Antibody Fv design against a Brassiceae Ole e 1 family protein

The target is the pollen Ole e 1 allergen and extensin family protein from Brassiceae: MAQRITTLVMLIEILFLVNYVSQFATTAADNDGDVIHVAGKVMCQDCTLNYDKWINGSEPIKGAVVSITCMDERERVRYYGSDKTDERGQFDLILDKVLYGGKNLKPKLCTVRLVSSPDKSCDIPTDFGNGQSGVKLVQPFMVFKDLVKFVVGPFYYTTPMCETPKYENNY

The starting Fv, with heavy chain (HC) and light chain (LC) each numbered sequentially: VH: EVQLVQSGAEVKKPGASVKVSCKASGYTFTRFFMHWVRQAPGQGLEWIGGIDPLDGEAVYRRKFQGRVTMTADTSTSTVYMELSSLRSEDTAVYYCARLFPPSLLDVWGQGTLVTVSS VL: DVQVTQSPSSLSASVGDRVTITCRSSQSLKTRVGKDLLSWYLHKPGKAPQLLIYEASKRASGVPDRFSGSGSGTDFTLTISSLQPEDFATYYCMQSYGDRFTFGQGTKVEIK

Predicted complex (target, then binder):
């Protein structure tokens, strides 16, 4: 009688500990990386240069606007944010992992896009770096306890001399 | 262009109910929450509540809890707000407004005057 | 619930004047990522309210740059740098920190 009661009490205590640890682990995982950074650059590229000079000759655009839109699995818009690039053409979109309505952010449902360039001489968007079609957040660049960082782009604008070509030519 | 067009003015007696409609156009109706705000004569703006038009989930200001019901009809892109047990202090202009998350009421309806007269 | 209080309740001003309106929240409106969830609206009689400022300091599309917002946490300011005839209206701040929103009581800007 006493041995069966002692054994049952020990089993109940083990079950409570396992459940408690499971709840704690789930809670800790939900809180990891409370802040998300999405970084990148916006550059101006003169498409009249050959490929080598085109890549190496780009100039940063200050004040370009980049946006992020995050949806839930039901295609509800849960977050929209934007940032302007600095003197080095850099942007940093900073997101809370918890979105509107208490939903957790799913990076693959977030899309980063070019919005505008303030430089009238370089405001024709290209899709090099996927700035027009949009970049989803798939692979983290760095993961810390309180912070997850993604890097996207660079994204490119070009000059008016660079009309959309009918075909690419690598001569 | 994004537009919210509301139903016409209503005159009601105390104790009755009113149902105001808000028809959306120019955007994907189910992707954005819809909120309701009112202004009584001589008063400021007062938030009433908001609804997710996709599934009909709503959040109401506590003072309206139990008297307000918000619904959505995706086939007509229309949100409805029904306020029951009307009192004279419910006389107001009622506005619908689209929430652009997380924080912006960016597009507003023209307003619907509801008059509750004894 | 989060409360927001505006000051002053009314003011008189002339075209060209600089106008300042304040909004104070009963708790911080700053998110974990440093964004302040306070917006400003303009409302004229017989018309729908109009969004002016969001996230404390960002102008909505089409809003003239004479409108600016500042402040953080609990204390916020709307400034109109040079008042125009179309700016005589009632101005409201709104907190949207949670799922329940709150407007300030309004500030009426009248022609002197």
């Amino acid at each position: 009688m006493a041995q069966r009661i002692t054994t049952l009490v020990m089993l109940i205590e083990i079950l409570f500990l396992v459940n408690y640890v499971s709840q704690f682990a789930t809670t800790a995982a939900d809180n990891d990386g409370d802040v998300i950074h999405v970084a990148g650059k916006v550059m101006c590229q003169d498409c009249t240069l050959n490929y080598d000079k085109w890549i190496n000759g780009s100039e940063p655009i200050k004040g370009a606007v980049v946006s992020i839109t995050c949806m839930d699995e039901r295609e509800r818009v849960r977050y929209y944010g934007s940032d302007k690039t600095d003197e080095r053409g850099q942007f940093d979109l900073i997101l809370d992992k918890v979105l509107y309505g208490g939903k957790n952010l799913k990076p693959k449902l977030c899309t980063v896009r070019l919005v505008s360039s303030p430089d009238k001489s370089c405001d024709i968007p290209t899709d090099f770096g996927n700035g027009q079609s949009g970049v989803k957040l798939v692979q983290p660049f760095m993961v810390f306890k309180d912070l997850v960082k993604f890097v996207v782009g660079p994204f490119y604008y070009t000059t008016p001399m660079c009309e959309t070509p009918k075909y690419e030519n690598n001569y | 262009e994004v537009q919210l067009v509301q139903s016409g003015a209503e005159v009601k007696k105390p104790g009755a109910s009113v149902k105001v409609s808000c028809k959306a156009s120019g955007y994907t109706f189910t992707r954005f929450f819809m909120h309701w705000v009112r202004q009584a004569p001589g008063q400021g703006l007062e938030w009433i509540g908001g609804i997710d038009p996709l599934d009909g989930e709503a959040v109401y200001r506590r003072k309206f809890q139990g008297r307000v019901t918000m619904t959505a009809d995706t086939s007509t892109s229309t949100v409805y707000m029904e306020l029951s047990s009307l009192r004279s202090e419910d006389t107001a202009v009622y506005y619908c407004a689209r929430l652009f998350p997380p924080s912006l009421l960016d597009v507003w309806g023209q307003g619907t005057l509801v008059t509750v007269s004894s | 619930d989060v409360q927001v209080t505006q000051s002053p309740s009314s003011l008189s001003a002339s075209v060209g004047d600089r106008v300042t309106i304040t909004c104070r929240s009963s708790q911080s409106l700053k998110t974990r990522v440093g964004k302040d969830l306070l917006s400003w609206y303009l409302h004229k009689p017989g018309k729908a309210p109009q969004l002016l400022i969001y996230e404390a300091s960002k102008r909505a599309s089409g809003v003239p740059d004479r409108f600016s917002g500042s402040g953080s946490g609990t204390d916020f300011t709307l400034t109109i740098s040079s008042l125009q005839p179309e700016d005589f209206a009632t101005y409201y701040c709104m907190q949207s920190y949670g799922d329940r929103f709150t407007f300030g009581q309004g500030t009426k800007v009248e022609i002197k």

All structures and effects here are computed predictions, with no laboratory measurement behind them.

The first candidate carries HC p.Arg31Gln in CDR-H1, and predicted affinity falls. The change removes a positive charge, but neither this candidate nor the starting Fv has a reliable placement on the target, so contacts cannot explain the result. The starting Fv remains the working design.

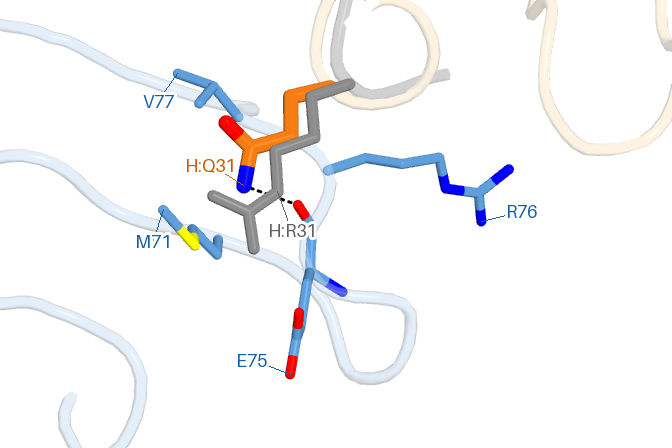
HC p.Arg31Gln, with the old side chain in gray, the new one in orange, and target Met71, Glu75, Arg76 and Val77 in blue. The close-ups each come from a single predicted structure, whose polar contacts are dashed; the text goes by what most predictions agree on, which may be fewer bonds.

Pairing HC p.Asp52Tyr in CDR-H2 with HC p.Phe100Leu in CDR-H3 makes predicted binding much stronger. The Fv now takes a well-defined position. HC Tyr52 lies against target Arg76 and Arg78 and hydrogen-bonds to the backbone of target Val77, while HC Leu100 makes hydrophobic contact with target Tyr80. This comparison cannot credit either change separately. Both enter the working design.

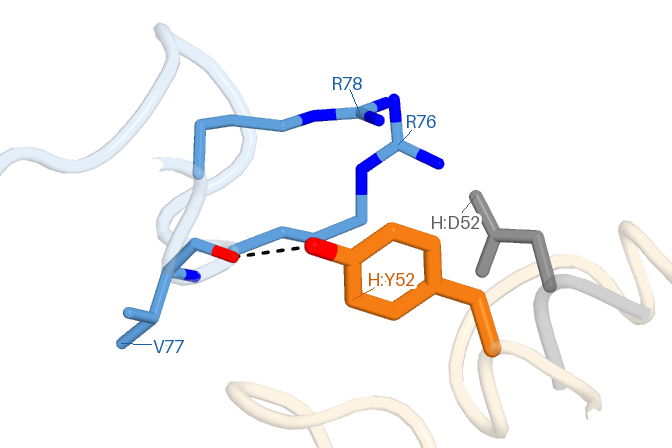
HC p.Asp52Tyr beside target Arg76, Val77 and Arg78.

The next candidate combines the reversion HC p.Leu100Phe with LC p.Lys30Gln in CDR-L1, and the predicted effect is strongly negative. HC Leu100 had rested on target Tyr80, whereas LC Lys30 had no consistent partner; now the whole binding mode is uncertain. That makes HC position 100 the likelier cause, though the LC change may contribute. Neither is kept.

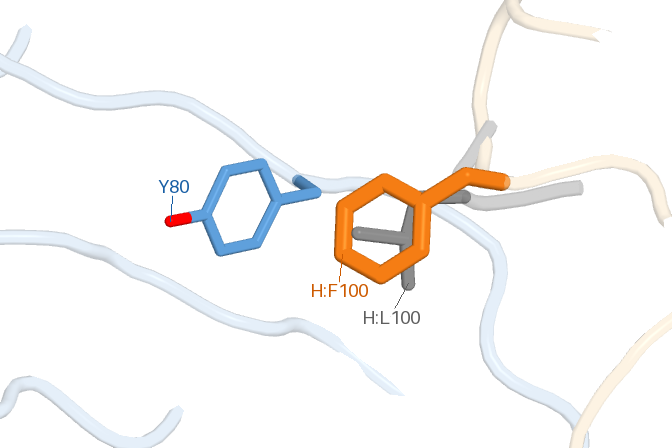
HC p.Leu100Phe with target Tyr80.

With HC p.Arg31Gly and HC p.Glu57Arg together, predicted affinity falls sharply. In the working design, HC Arg31 touches target Met71, forms a salt bridge with target Glu75 and shares a backbone hydrogen bond with target Val77. HC Glu57, in CDR-H2, pairs with target Arg76 and Arg78. The candidate has no dependable placement and is dropped. Losing the Arg31 side chain or pointing a positive charge at the target's arginines could each account for this.

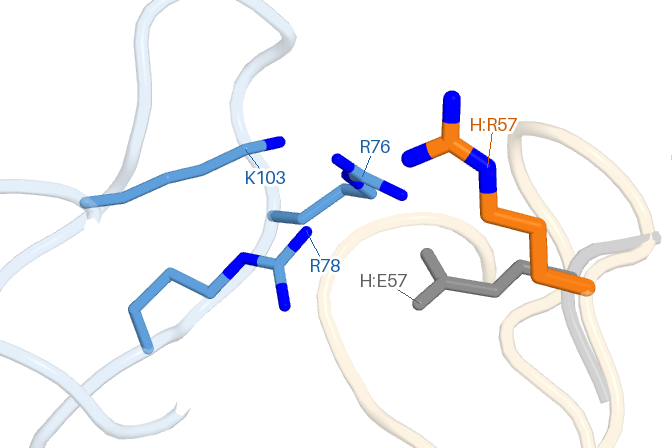
HC p.Glu57Arg overlaid on the earlier pose, with target Arg76, Arg78 and Lys103.

LC p.Val33Leu, in CDR-L1, leaves predicted binding much weaker. The valine nestles among target Val35, Ile94, Leu95 and Asp96, and with leucine no clear complex emerges. Both side chains are hydrophobic, so the site probably selects for shape and has little room for a longer one. Valine stays.

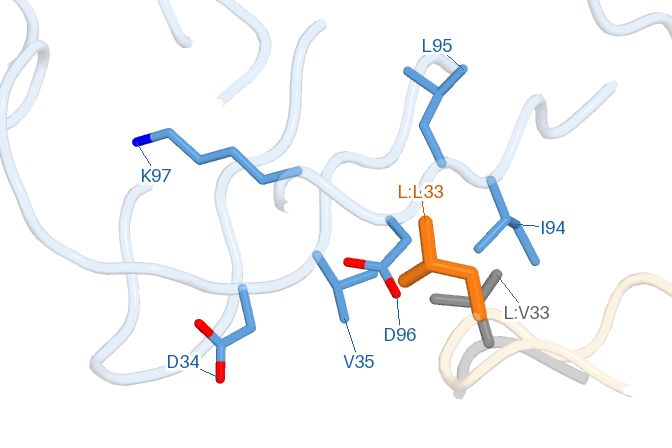
LC p.Val33Leu overlaid on the earlier pose, among target Val35, Ile94, Leu95 and Asp96.

For HC p.Asp55Lys in CDR-H2, the predicted effect is large and negative. The aspartate forms salt bridges with target Arg74 and Arg76, while the lysine candidate cannot be positioned reliably. Reversing the charge likely turns attraction to this basic loop into repulsion, and the working design keeps aspartate.

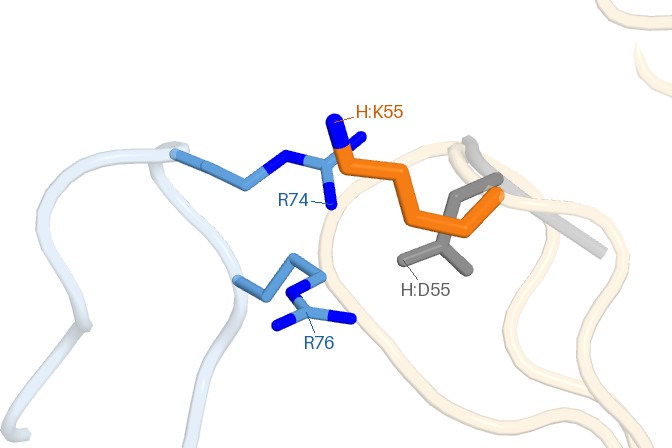
HC p.Asp55Lys overlaid on the earlier pose, near target Arg74 and Arg76.

After LC p.Lys35Val in CDR-L1, predicted affinity is essentially unchanged. The lysine hydrogen-bonds to the backbone of target Ile94; valine finds no lasting partner. HC Tyr52 also loses contact with target Arg78, and LC Val33 with target Leu95. These interactions appear dispensable in this setting, but the change offers no gain and is not adopted.

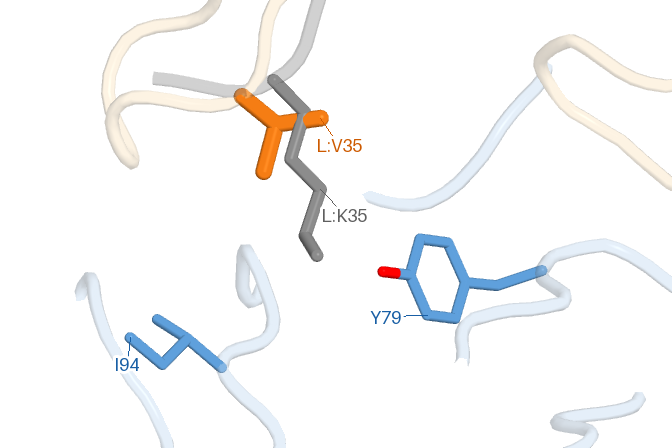
LC p.Lys35Val with target Tyr79 and Ile94.

HC p.Tyr52Asp restores the starting residue in CDR-H2, and predicted affinity rises. Tyrosine's packing and its hydrogen bond to target Val77 give way to salt bridges with target Arg76 and Arg78, suggesting that these arginines suit a carboxylate better than a ring. Elsewhere, HC Phe33 and HC Pro101 reach target Tyr100, while the bridges from HC Asp55 to target Arg74 and from HC Glu57 to target Arg76 disappear. This becomes the working design. It differs from the start only by HC p.Phe100Leu, which identifies the leucine as the source of the earlier gain.

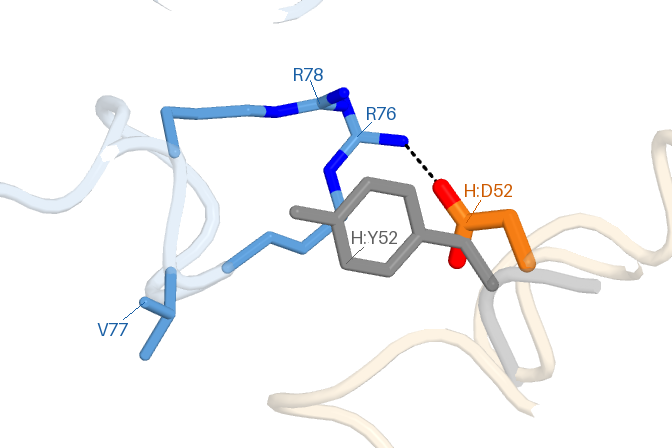
HC p.Tyr52Asp beside target Arg76, Val77 and Arg78.

The predicted effect of HC p.Asp106Ala, in CDR-H3, is about neutral. Neither residue engages the target consistently, which fits a position outside the interface. The working design stays as it is.

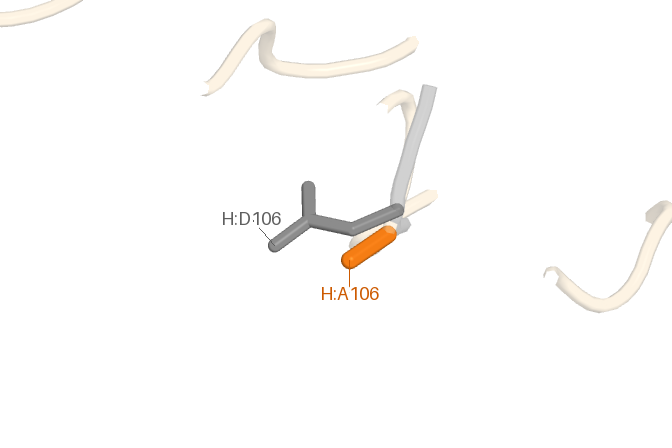
HC p.Asp106Ala, with no target residue near enough to draw.

A candidate joining HC p.Leu100Trp to LC p.Arg59Tyr in CDR-L2 shows far weaker predicted binding. Beforehand, HC Leu100 touches target Tyr80 and Tyr171, and LC Arg59 sits near the like-charged target Lys84; afterwards, the Fv's position is unresolved. Relieving that repulsion might be expected to help, so the bulky tryptophan is the more plausible cause, although the changes are not tested apart. Both are discarded.

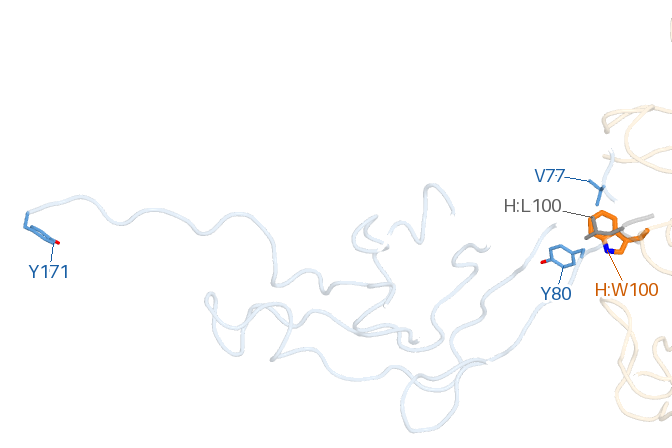
HC p.Leu100Trp with target Val77, Tyr80 and Tyr171.

With HC p.Arg31Leu alone, predicted affinity falls steeply. Arginine engages target Met71, Glu75 and Val77, while the leucine candidate has no trustworthy binding mode. Leucine could in principle supply both the packing and the backbone hydrogen bond, so the missing salt bridge to Glu75 is a likely reason. Arginine is retained.

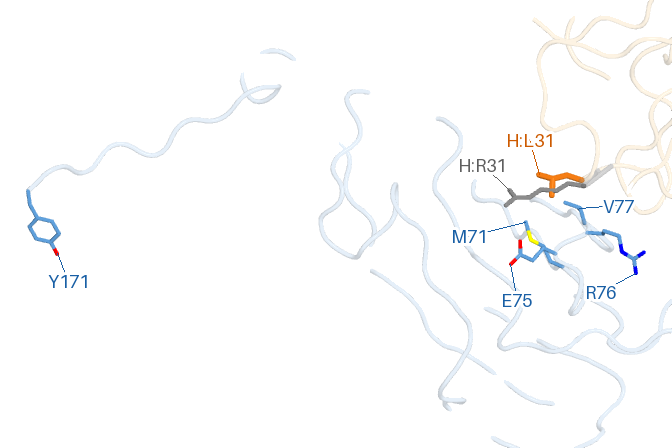
HC p.Arg31Leu near target Met71, Glu75, Arg76 and Val77.

HC p.Phe33Pro, in CDR-H1, makes predicted binding stronger. The phenylalanine lies against target Arg78 and Tyr100, yet proline makes no persistent contact. LC Tyr54 now meets target Tyr80 and LC Asp99 meets target Tyr100, which HC Pro101 no longer touches. The benefit seems indirect: removing the ring or stiffening the loop may let the LC settle against the target. Proline joins the working design.

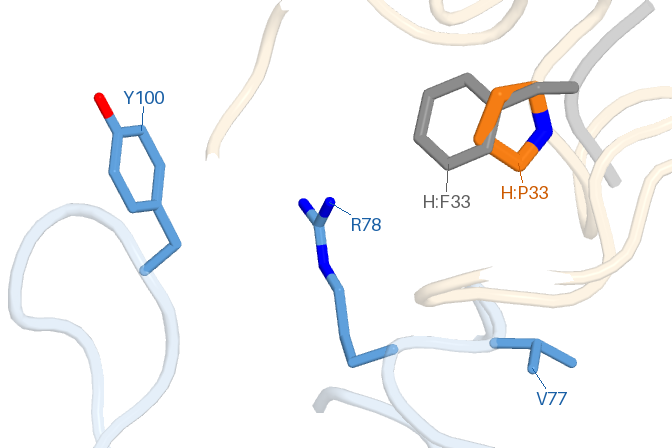
HC p.Phe33Pro with target Val77, Arg78 and Tyr100.

In CDR-H3, HC p.Pro101Val has a negative predicted effect. Valine preserves proline's contacts with target Val77 and Arg78 and its backbone hydrogen bond to target Tyr80, and adds target Tyr79 and Tyr100. LC Arg32 also gains packing against target Asp96. However, LC Val33 parts from target Leu95, LC Lys35 from target Ile94, and LC Asp99 from target Tyr100. Proline may hold a loop shape that seats both chains well, and it stays.

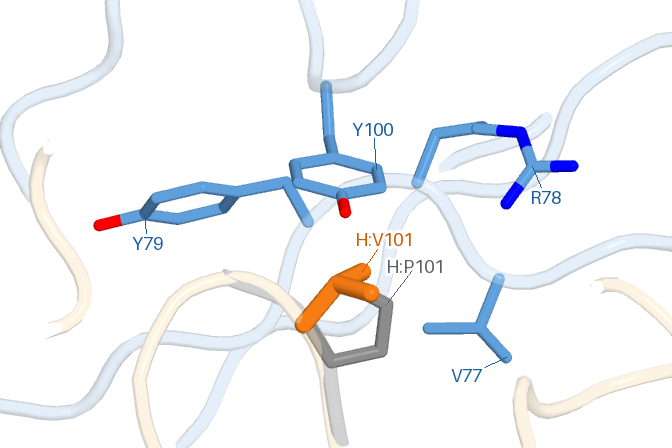
HC p.Pro101Val among target Val77, Arg78, Tyr79 and Tyr100.

HC p.Arg98Ser, at the base of CDR-H3, makes predicted affinity fall markedly. Neither residue has a stable target partner, but the Fv shifts. HC Leu100 leaves target Tyr80 and HC Pro101 leaves target Val77 and Arg78, while LC Lys35 gains a hydrogen bond to target Tyr79. The arginine probably supports CDR-H3 from within the antibody, and it is kept.

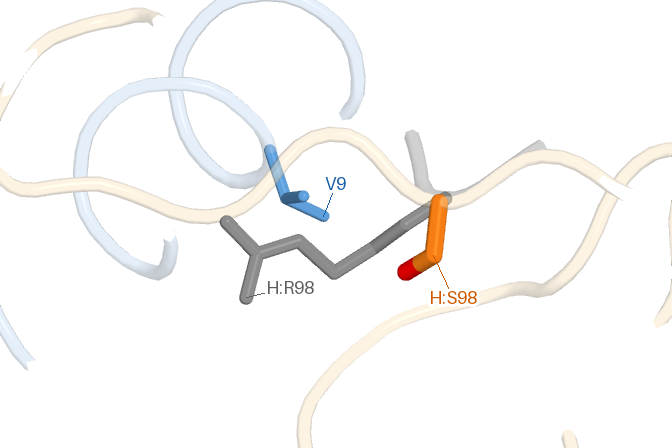
HC p.Arg98Ser, with the earlier binder overlaid on the new pose and target Val9 drawn.

When HC p.Arg31Lys accompanies HC p.Leu100Phe, predicted binding is much weaker. Lysine keeps the contacts with target Met71 and Val77 but lacks the salt bridge to target Glu75, despite its positive charge. Phenylalanine still touches target Tyr80, though HC Leu104 no longer does. New packing and a salt bridge between LC Arg32 and target Asp34 do not compensate. Either change could be responsible, and neither is carried forward.

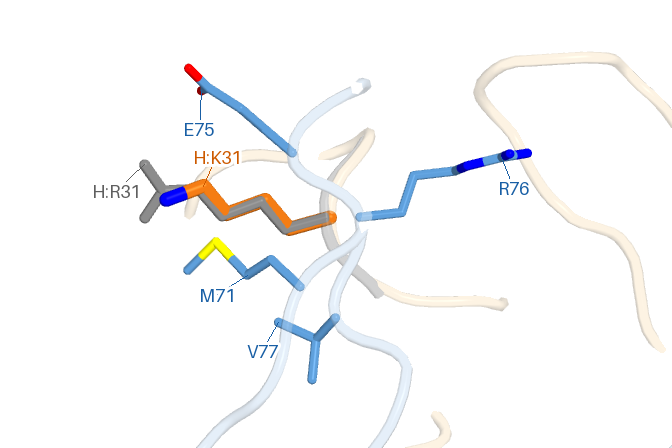
HC p.Arg31Lys near target Met71, Glu75, Arg76 and Val77.

The best design overall carries HC p.Phe33Pro and HC p.Phe100Leu, with a confidently modelled interface and far stronger predicted binding than the start: VH: EVQLVQSGAEVKKPGASVKVSCKASGYTFTRFPMHWVRQAPGQGLEWIGGIDPLDGEAVYRRKFQGRVTMTADTSTSTVYMELSSLRSEDTAVYYCARLLPPSLLDVWGQGTLVTVSS VL: DVQVTQSPSSLSASVGDRVTITCRSSQSLKTRVGKDLLSWYLHKPGKAPQLLIYEASKRASGVPDRFSGSGSGTDFTLTISSLQPEDFATYYCMQSYGDRFTFGQGTKVEIK

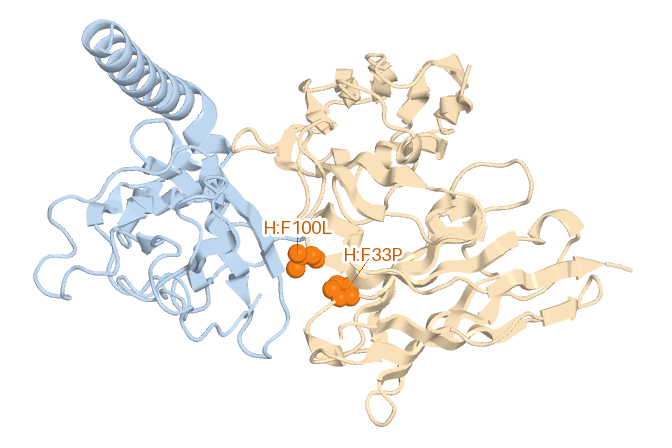
The final complex, with the target in pale blue, the binder in pale orange, and the side chains of HC Pro33 and HC Leu100 as orange spheres.

The predictions favor a binder whose HC follows the target from Arg74 to Tyr80. Target Tyr80 is best served by leucine at HC 100, alongside HC Leu104, with HC Pro101 bonding to its backbone and HC Pro102 against target Tyr79. Target Arg76 and Arg78 call for acidic partners, chiefly HC Asp52, with HC Asp55 also bridging Arg76. Target Glu75 pairs best with arginine at HC 31. On the LC, compact Val33 suits the patch around target Val35 and Leu95, next to the bridge from LC Arg32 to target Asp96. HC Pro33 and HC Arg98 are favored without steady target contact, apparently for how they shape the loops.

The predictions argue against positive charge facing the target's arginines, a longer side chain at LC 33 and replacing HC Arg31, Arg98 or Pro101. They also disfavor phenylalanine, and probably tryptophan, at HC 100. Added local contacts seem to count for less here than matched charges and loops that let both chains meet the target together.